# Nanobody mutations at the surface of a ribbon-helix-helix protein

The target was a ribbon-helix-helix domain-containing protein, possibly represented here by just one domain. The binder was a 121-residue nanobody.

Target sequence: MSEAPRKHSLTLGGHRTSVSLEDAFWTGFKELAAARGLGLNEAAREIDAARDPGTGLATAIRLAVLRHYRDR

Starting nanobody: EVQLVESGGGLVQPGGSLRLSCAASGSISRILTMAWYRQAPGKGRELVAGIFSDDDTVYADSVKGRFTISRDNAKNTLYLQMNSLRPEDTAVYYCAFGIRNEELKRLIQYWGQGTLVTVSS

In silico complex, binder last:
Amino acid sequence: MSEAPRKHSLTLGGHRTSVSLEDAFWTGFKELAAARGLGLNEAAREIDAARDPGTGLATAIRLAVLRHYRDR
Amino acid sequence: EVQLVESGGGLVQPGGSLRLSCAASGSISRILTMAWYRQAPGKGRELVAGIFSDDDTVYADSVKGRFTISRDNAKNTLYLQMNSLRPEDTAVYYCAFGIRNEELKRLIQYWGQGTLVTVSS
Repeated sequence: MSEAPRKHSLTLGGHRTSVSLEDAFWTGFKELAAARGLGLNEAAREIDAARDPGTGLATAIRLAVLRHYRDR
Repeated sequence: EVQLVESGGGLVQPGGSLRLSCAASGSISRILTMAWYRQAPGKGRELVAGIFSDDDTVYADSVKGRFTISRDNAKNTLYLQMNSLRPEDTAVYYCAFGIRNEELKRLIQYWGQGTLVTVSS
């Protein structure tokens, strides 16, 4: 069984939202944000703005994390 | 304009310790992210550790348990305590601050010039 996702709070466009992400993906997201020189909300905002219609924010973050590690 | 100056690098034997410092000066507004990167000869630059405005941290797997990132908000200074150093930690270490300019509504990333850490017998 994979590790259960945990809720993480983010602020996008002045509104609080939450994403449920597994610890490995949350850690990867933090690495991605730091590597880009972004705060966590700023990194989430960029991912949110670039995601395909119909793709949930948590899924978009997981995909961004996967691409980050694949492309390093 | 913001300037970052690293210090604390040097030659140390395997198993030793060093403490790096990165002091920011200039027109410093809101700091969102502070991080240490390193670049070994012939390799790409990699993230070592980052600290966010809420003091949450992230570490590369290769340094977890050995390195500690911290900061002194009053002095706009970032630190990296490096313990149990290994030859593979040899690199030029750079600090970087992500700073938000509220008037321009832009994030600007500033970099130091780097400090050399050599871990060798």

The site comprised a helical stretch from Trp26 to Arg36, a loop of Gly37, Leu38 and Gly39, and the helical residues Leu40 and Glu42. Numbering runs sequentially along each chain and follows no antibody scheme. All structures and outcomes described here were computed, and none was measured experimentally.

Each step was compared with the parent sequence, meaning the best design up to that point. Mutations always refer to the binder.

## CDR1 and CDR2 against the target helices

Step 1 introduced Leu32→Asp in CDR1, and the verdict was a worsening of predicted binding. Leu32 had packed against target Glu42, whereas the aspartate made no lasting contact with the target. A short, acidic side chain was probably a poor substitute for a hydrophobic one beside a glutamate. An unfavorable approach of binder Asp61 to target Glu31 also disappeared, but the parent sequence still came out ahead and was kept.

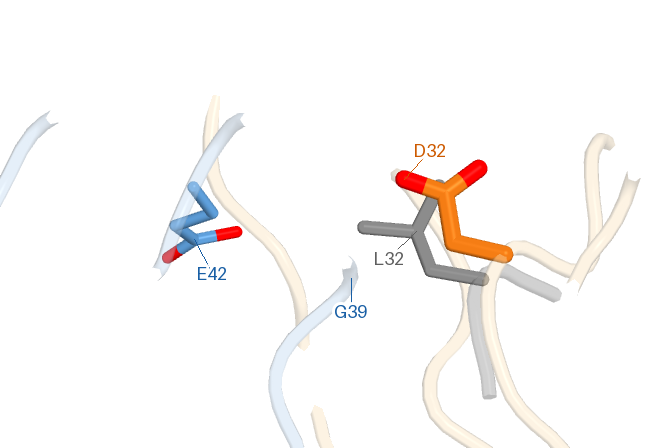
Leu32→Asp is shown near target Gly39 and Glu42, with the old side chain in gray, the new one in orange and target residues in blue. Each close-up shows one of several predicted models, with close polar atoms joined by dashes; only those that persist from model to model count as bonds in the text.

Step 2 combined Thr33→Asp in CDR1 with Asp56→Arg and Val58→Phe in CDR2, and the model indicated a large loss of affinity. No reliable complex emerged. In the parent sequence, Thr33 had touched target Ala34 and hydrogen-bonded to the backbone of Leu38 and Gly39. Asp56 had formed a salt bridge with target Lys30, and Val58 had rested on Lys30 and Glu31. Placing arginine opposite lysine was one plausible cause, but the mutations could not be judged separately. All were discarded.

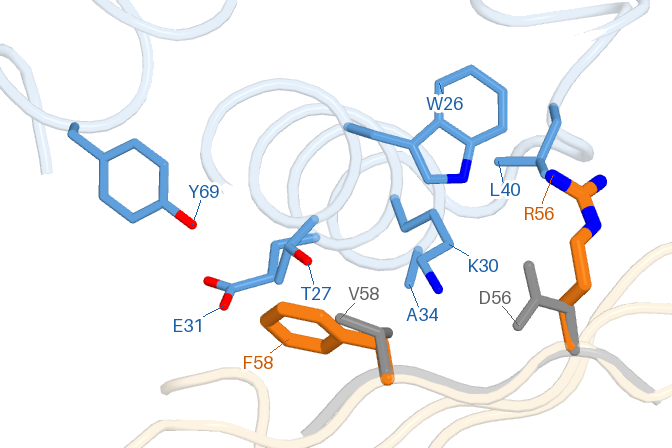
Val58→Phe and Asp56→Arg are laid onto the earlier design's pose, near target Thr27, Lys30, Glu31 and Ala34.

In step 3, the form carrying Leu32→Phe, Phe52→Leu and Tyr59→Arg was predicted to perform far worse than the parent sequence and was dropped. Its position on the target was uncertain. Leu32 had contacted target Glu42, while Tyr59 in CDR2 had only grazed Glu31. Phe52, also in CDR2, had covered a largely nonpolar patch formed by target Lys30, Ala33, Ala34 and Leu40. Losing its ring may have mattered, although this step did not isolate that change.

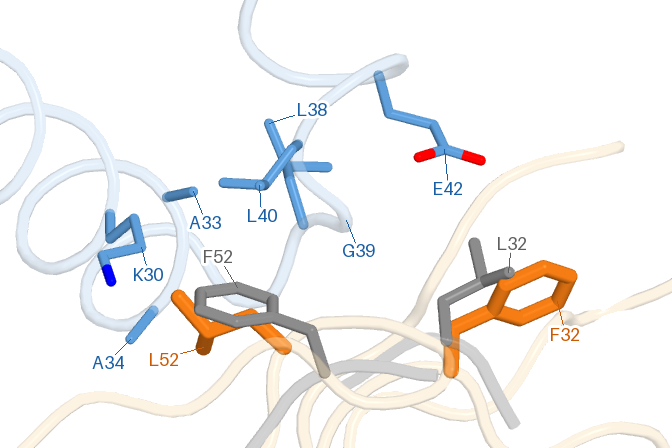
Phe52→Leu and Leu32→Phe are shown with target Lys30, Ala33, Ala34, Leu40 and Glu42.

## CDR3 and CDR1 around the target loop

For step 4, Leu107→Pro in CDR3, the computed verdict was improved binding, and this variant became the parent sequence. Proline packed against target Leu38, as leucine had. Elsewhere, binder Thr33 gave up its hydrogen bonds to the backbone of Leu38 and Gly39 and settled against Gly37 and Leu38, while Asp61 no longer crowded target Glu31. Proline restricts the backbone and may have altered how the binder sat against the loop, but the contacts offered no clear cause for the gain.

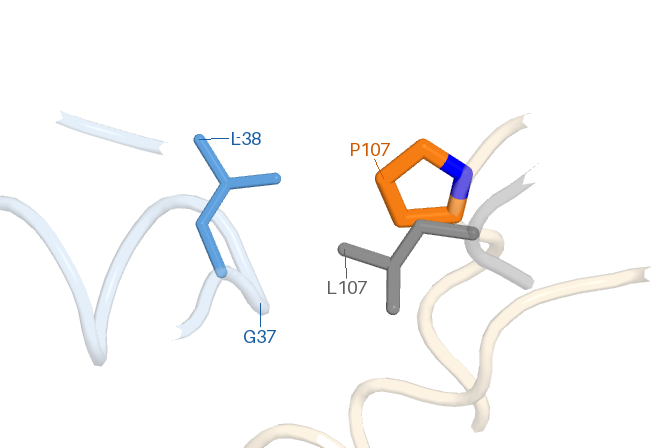
Leu107→Pro is shown beside target Gly37 and Leu38.

Step 5, Gln109→His in CDR3, probably made no real difference to predicted affinity. Both side chains lay against target Gly37. Glycine leaves the backbone exposed, and either a flat amide or an imidazole ring could plausibly rest there. Gln109 was retained.

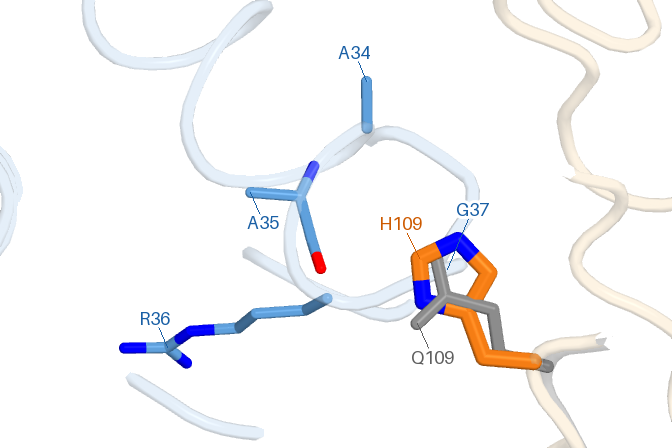
Gln109→His is shown alongside target Ala34, Ala35, Arg36 and Gly37.

The Thr33→Ser form of step 6 performed better against the target in the model and replaced the parent sequence. Threonine had been packing against target Gly37 and Leu38, whereas serine hydrogen-bonded to the Leu38 backbone. The neighboring binder residue, Leu32, also gained contact with Leu38. Removing the methyl group while keeping the hydroxyl seemed to let CDR1 fit the loop more closely.

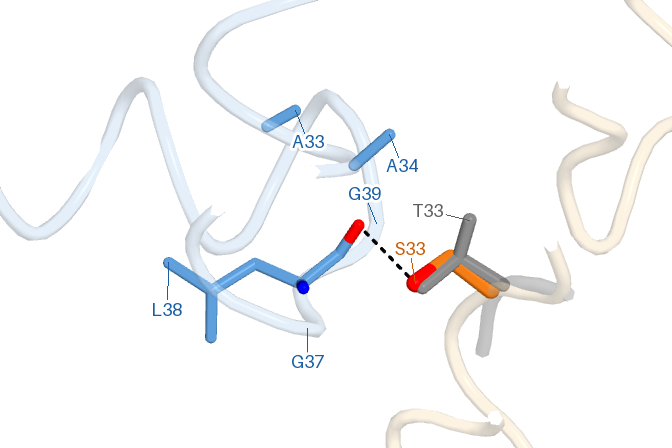
Thr33→Ser is shown near target Ala34, Gly37, Leu38 and Gly39.

Step 7 made the CDR3 mutations Arg100→Tyr, Asn101→Asp and Gln109→Lys, and predicted binding held steady. Positions 100 and 101 had no persistent target contact before or after. Gln109, which by then hydrogen-bonded to the backbone of target Ala34, gave way to a lysine that bonded to both Ala34 and Ala35 and still touched Gly37. However, binder framework residue Tyr37 lost its own bond to Ala35, so the exchange may have yielded no net benefit. None of these mutations was kept.

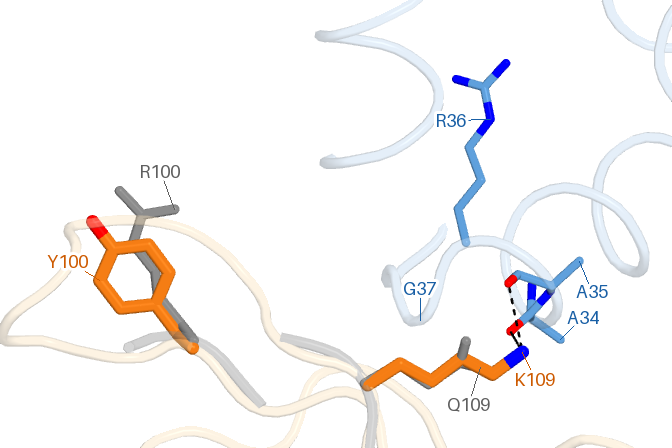
Gln109→Lys and Arg100→Tyr are shown with the target segment from Ala34 to Gly37.

Step 8 brought together Leu32→Asp, Ser33→Trp and Val58→Arg, which were predicted to cost a great deal of affinity and were not carried forward. The model found no dependable binding arrangement. The mutations removed the leucine lying on target Leu38 and Glu42, the serine bonded to the Leu38 backbone, and the valine resting on Lys30. Like charges near Glu42 and Lys30, or a bulky indole against the loop, could each have contributed.

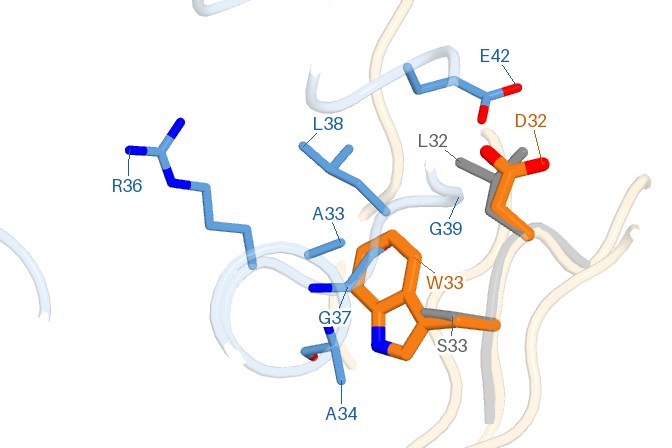
Ser33→Trp and Leu32→Asp are laid onto the earlier design's pose, near target Gly37, Leu38, Gly39 and Glu42.

In step 9, the Gln109→His form, now containing Ser33, was computed to perform on a par with the parent sequence. Histidine preserved the contact with target Gly37 but lacked glutamine's hydrogen bond to the Ala34 backbone. That bond therefore appeared to be dispensable. The parent sequence was unchanged.

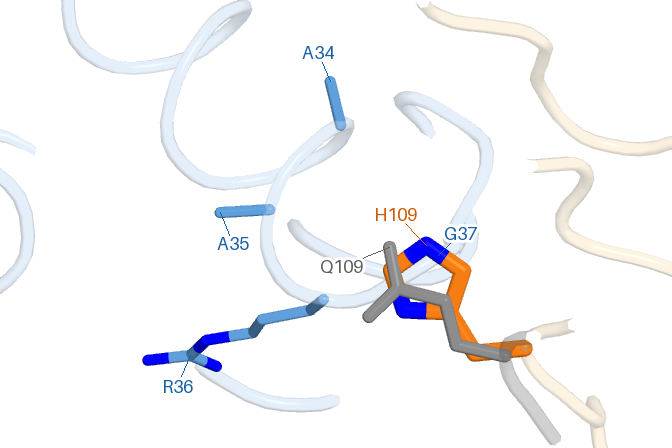
Gln109→His is shown against the target residues from Ala34 to Gly37.

The verdict on step 10, Ser33→Ile, was weaker predicted binding. Isoleucine packed against target Ala34, Gly37 and Leu38 but could not supply serine's hydrogen bond to the Leu38 backbone. The binder also shifted on the target, and its Phe52 lost contact with Ala34. The larger, branched side chain probably displaced the interface, so the added nonpolar contact came at a cost. Ser33 stayed.

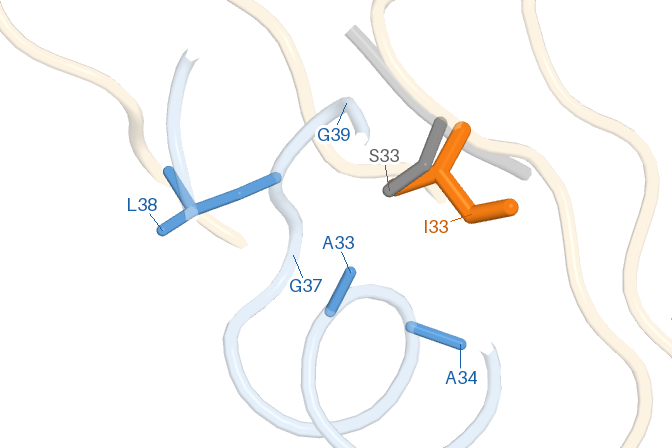
Ser33→Ile is shown with target Ala34, Gly37, Leu38 and Gly39.

Step 11 combined Asp54→Gly in CDR2 with Pro107→Ala and Gln109→His, giving a probable gain in predicted affinity and a new parent sequence. Position 54 had no stable target contact in either form. Alanine only brushed target Gly37 and Leu38, where proline had packed on Leu38. Histidine lay against Ala35 as well as Gly37, without glutamine's bond to Ala34. Histidine alone had been neutral, which suggested a role for the other mutations or for the combination, but no single one could be credited.

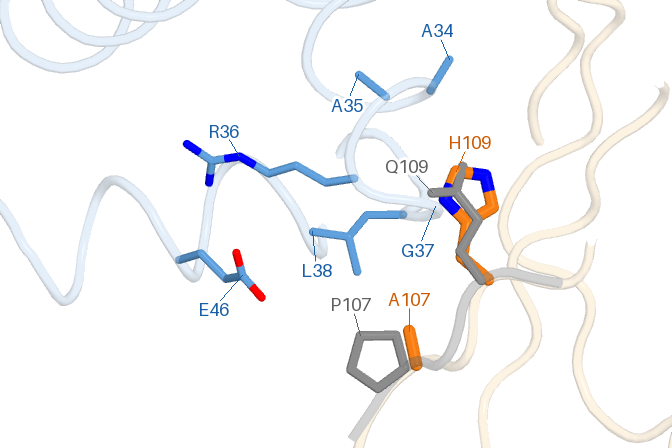
Gln109→His and Pro107→Ala are shown near target Ala35, Gly37 and Leu38.

## The surroundings of target Lys30 and Glu42

The Asp56→Thr form of step 12 was predicted to perform far worse than the parent sequence and was rejected. Asp56 had formed the salt bridge with target Lys30, and with threonine in its place the model could not position the binder with confidence. Threonine is similar in size and can form hydrogen bonds, but it carries no charge. The result thus pointed to the charge pair as an important anchor for CDR2.

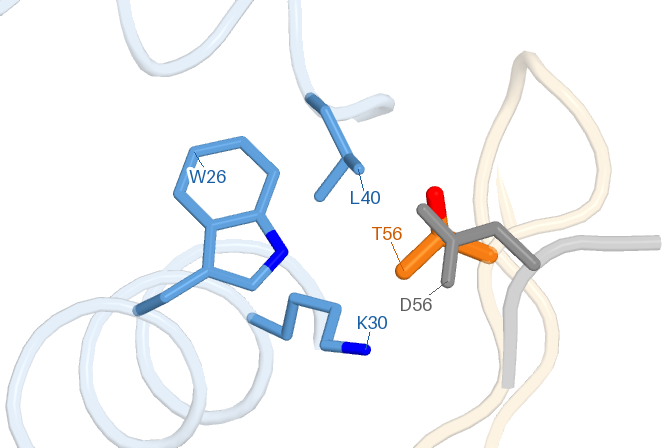
Asp56→Thr is laid onto the earlier design's pose, near target Trp26, Lys30 and Leu40.

Step 13 applied Leu32→Asp to the current parent sequence, and computed binding worsened sharply. Leucine had packed against target Leu38 and Glu42, whereas aspartate brought a negative charge close to Glu42. The salt bridge between binder Arg30 and target Glu42 was lost, as was the hydrogen bond from Ser33 to the Leu38 backbone. The penalty was larger than in step 1, perhaps because more of the interface now depended on this part of CDR1. Leu32 was retained.

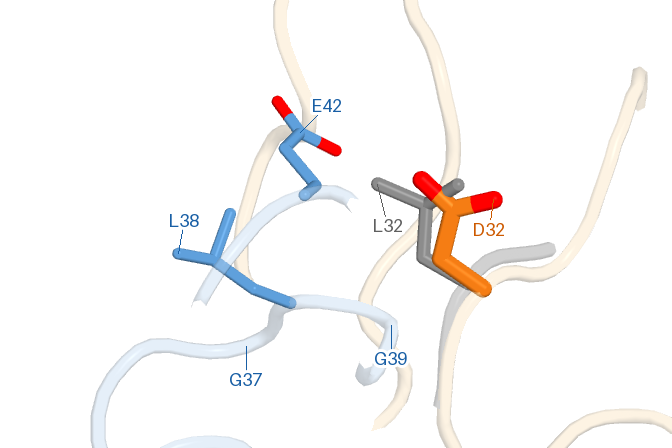
Leu32→Asp is shown beside target Gly37, Leu38, Gly39 and Glu42.

Step 14, Val58→Ile, appeared to leave predicted affinity essentially unchanged. Valine had touched target Lys30, and the longer isoleucine also reached Thr27 and Glu31. The position had room for the extra carbon, but contact with these polar residues apparently added little. Valine remained in the parent sequence.

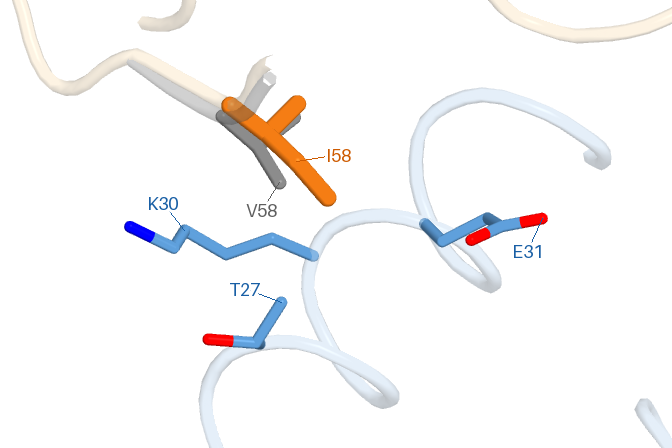
Val58→Ile is shown against target Thr27, Lys30 and Glu31.

## Binder side chains facing target Leu38 and Ala34

In step 15, the Ser33→Asp form fared far worse than the parent sequence in the prediction and was set aside. No trustworthy model of the complex was obtained. Serine's hydroxyl can donate a hydrogen bond to backbone such as that of target Leu38. An aspartate carboxylate cannot, and it is costly to bury, which may explain why a small polar residue was not sufficient here.

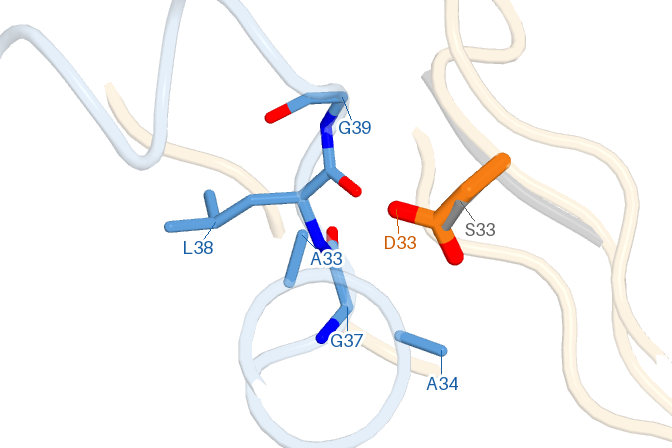
Ser33→Asp is laid onto the earlier design's pose, near target Ala34, Gly37, Leu38 and Gly39.

Step 16 combined Ser33→Val, Arg100→Tyr and Ala107→Pro, and the verdict was a steep decline in predicted binding. The binder's placement was again unresolved. Ser33 had bonded to the backbone of target Leu38, Arg100 had made no regular contact, and Ala107 had only skimmed the loop. Because Pro107 and Tyr100 had each appeared in earlier designs without evident harm, the branched, nonpolar valine was the likeliest cause, although it was not tested alone. The parent sequence was kept.

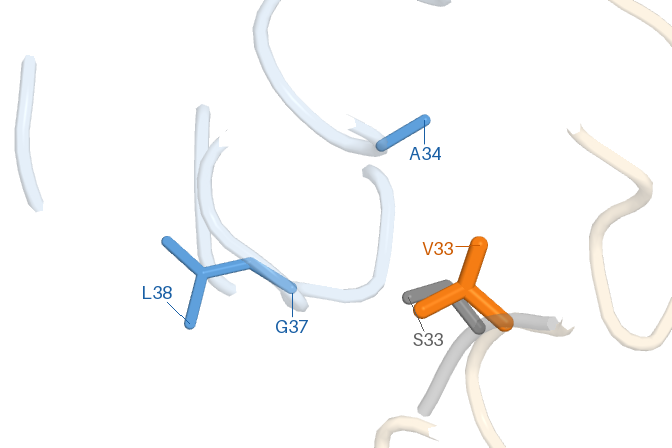
Ser33→Val is shown with target Ala34, Gly37 and Leu38.

Step 17 tested Phe52→Leu alone, and the model indicated a large loss of affinity, so the mutation was not adopted. Leucine touched the same target residues as phenylalanine, namely Lys30, Ala33, Ala34 and Leu40, so the contacts did not account for the result. A broad, flat ring may cover the small alanines and the lysine's hydrocarbon chain more fully than leucine can. This mutation could also have been enough to cause the loss in step 3.

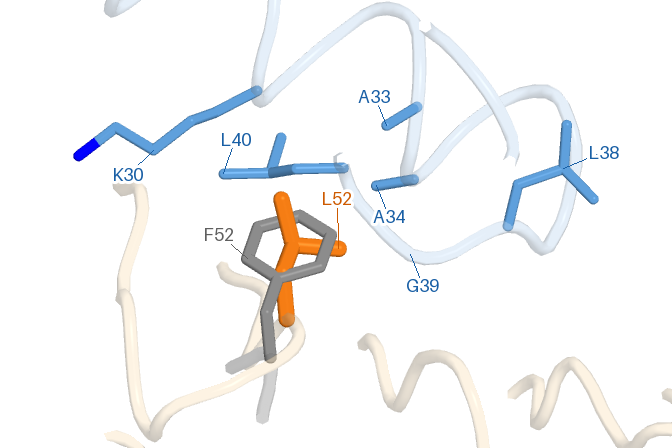
Phe52→Leu is shown over target Lys30, Ala33, Ala34 and Leu40.

## The interface as a whole

The best design was the one from step 11. It differed from the start by Thr33→Ser, Asp54→Gly, Leu107→Ala (by way of proline) and Gln109→His. It was predicted to bind far better than the starting nanobody, and its interface was modelled with confidence.

Final nanobody: EVQLVESGGGLVQPGGSLRLSCAASGSISRILSMAWYRQAPGKGRELVAGIFSGDDTVYADSVKGRFTISRDNAKNTLYLQMNSLRPEDTAVYYCAFGIRNEELKRAIHYWGQGTLVTVSS

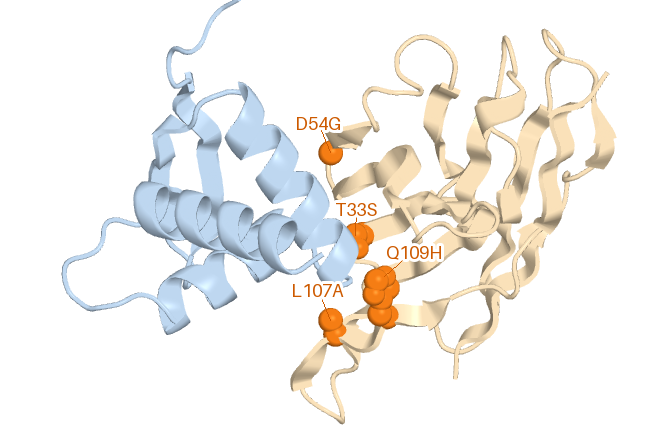
The whole final complex is shown with the target in pale blue, the binder in pale orange and the side chains that differ from the start as orange spheres.

Along the target helix, the predictions favored an aromatic ring at binder position 52, covering Lys30, Ala33, Ala34 and Leu40, and an acidic side chain at position 56, paired with Lys30. At the target loop, they favored serine at position 33, bonded to the Leu38 backbone, and hydrophobic leucine at position 32, lying on Leu38 and Glu42. Binder Arg30 supplied a positive charge opposite Glu42, Tyr37 bonded to the backbone of Ala34 and Ala35, Leu47 rested on Glu31, and the Thr57 backbone bonded to Lys30. These supporting residues were never mutated, so their importance was untested.

The models allowed more freedom elsewhere. Binder position 58 accepted valine or isoleucine, position 109 accepted glutamine or histidine against target Gly37, and position 107 did not appear to need a large side chain. The predictions argued against an acidic residue at position 32, a bulky, branched or acidic residue at position 33, loss of the ring at position 52, and loss of the negative charge at position 56.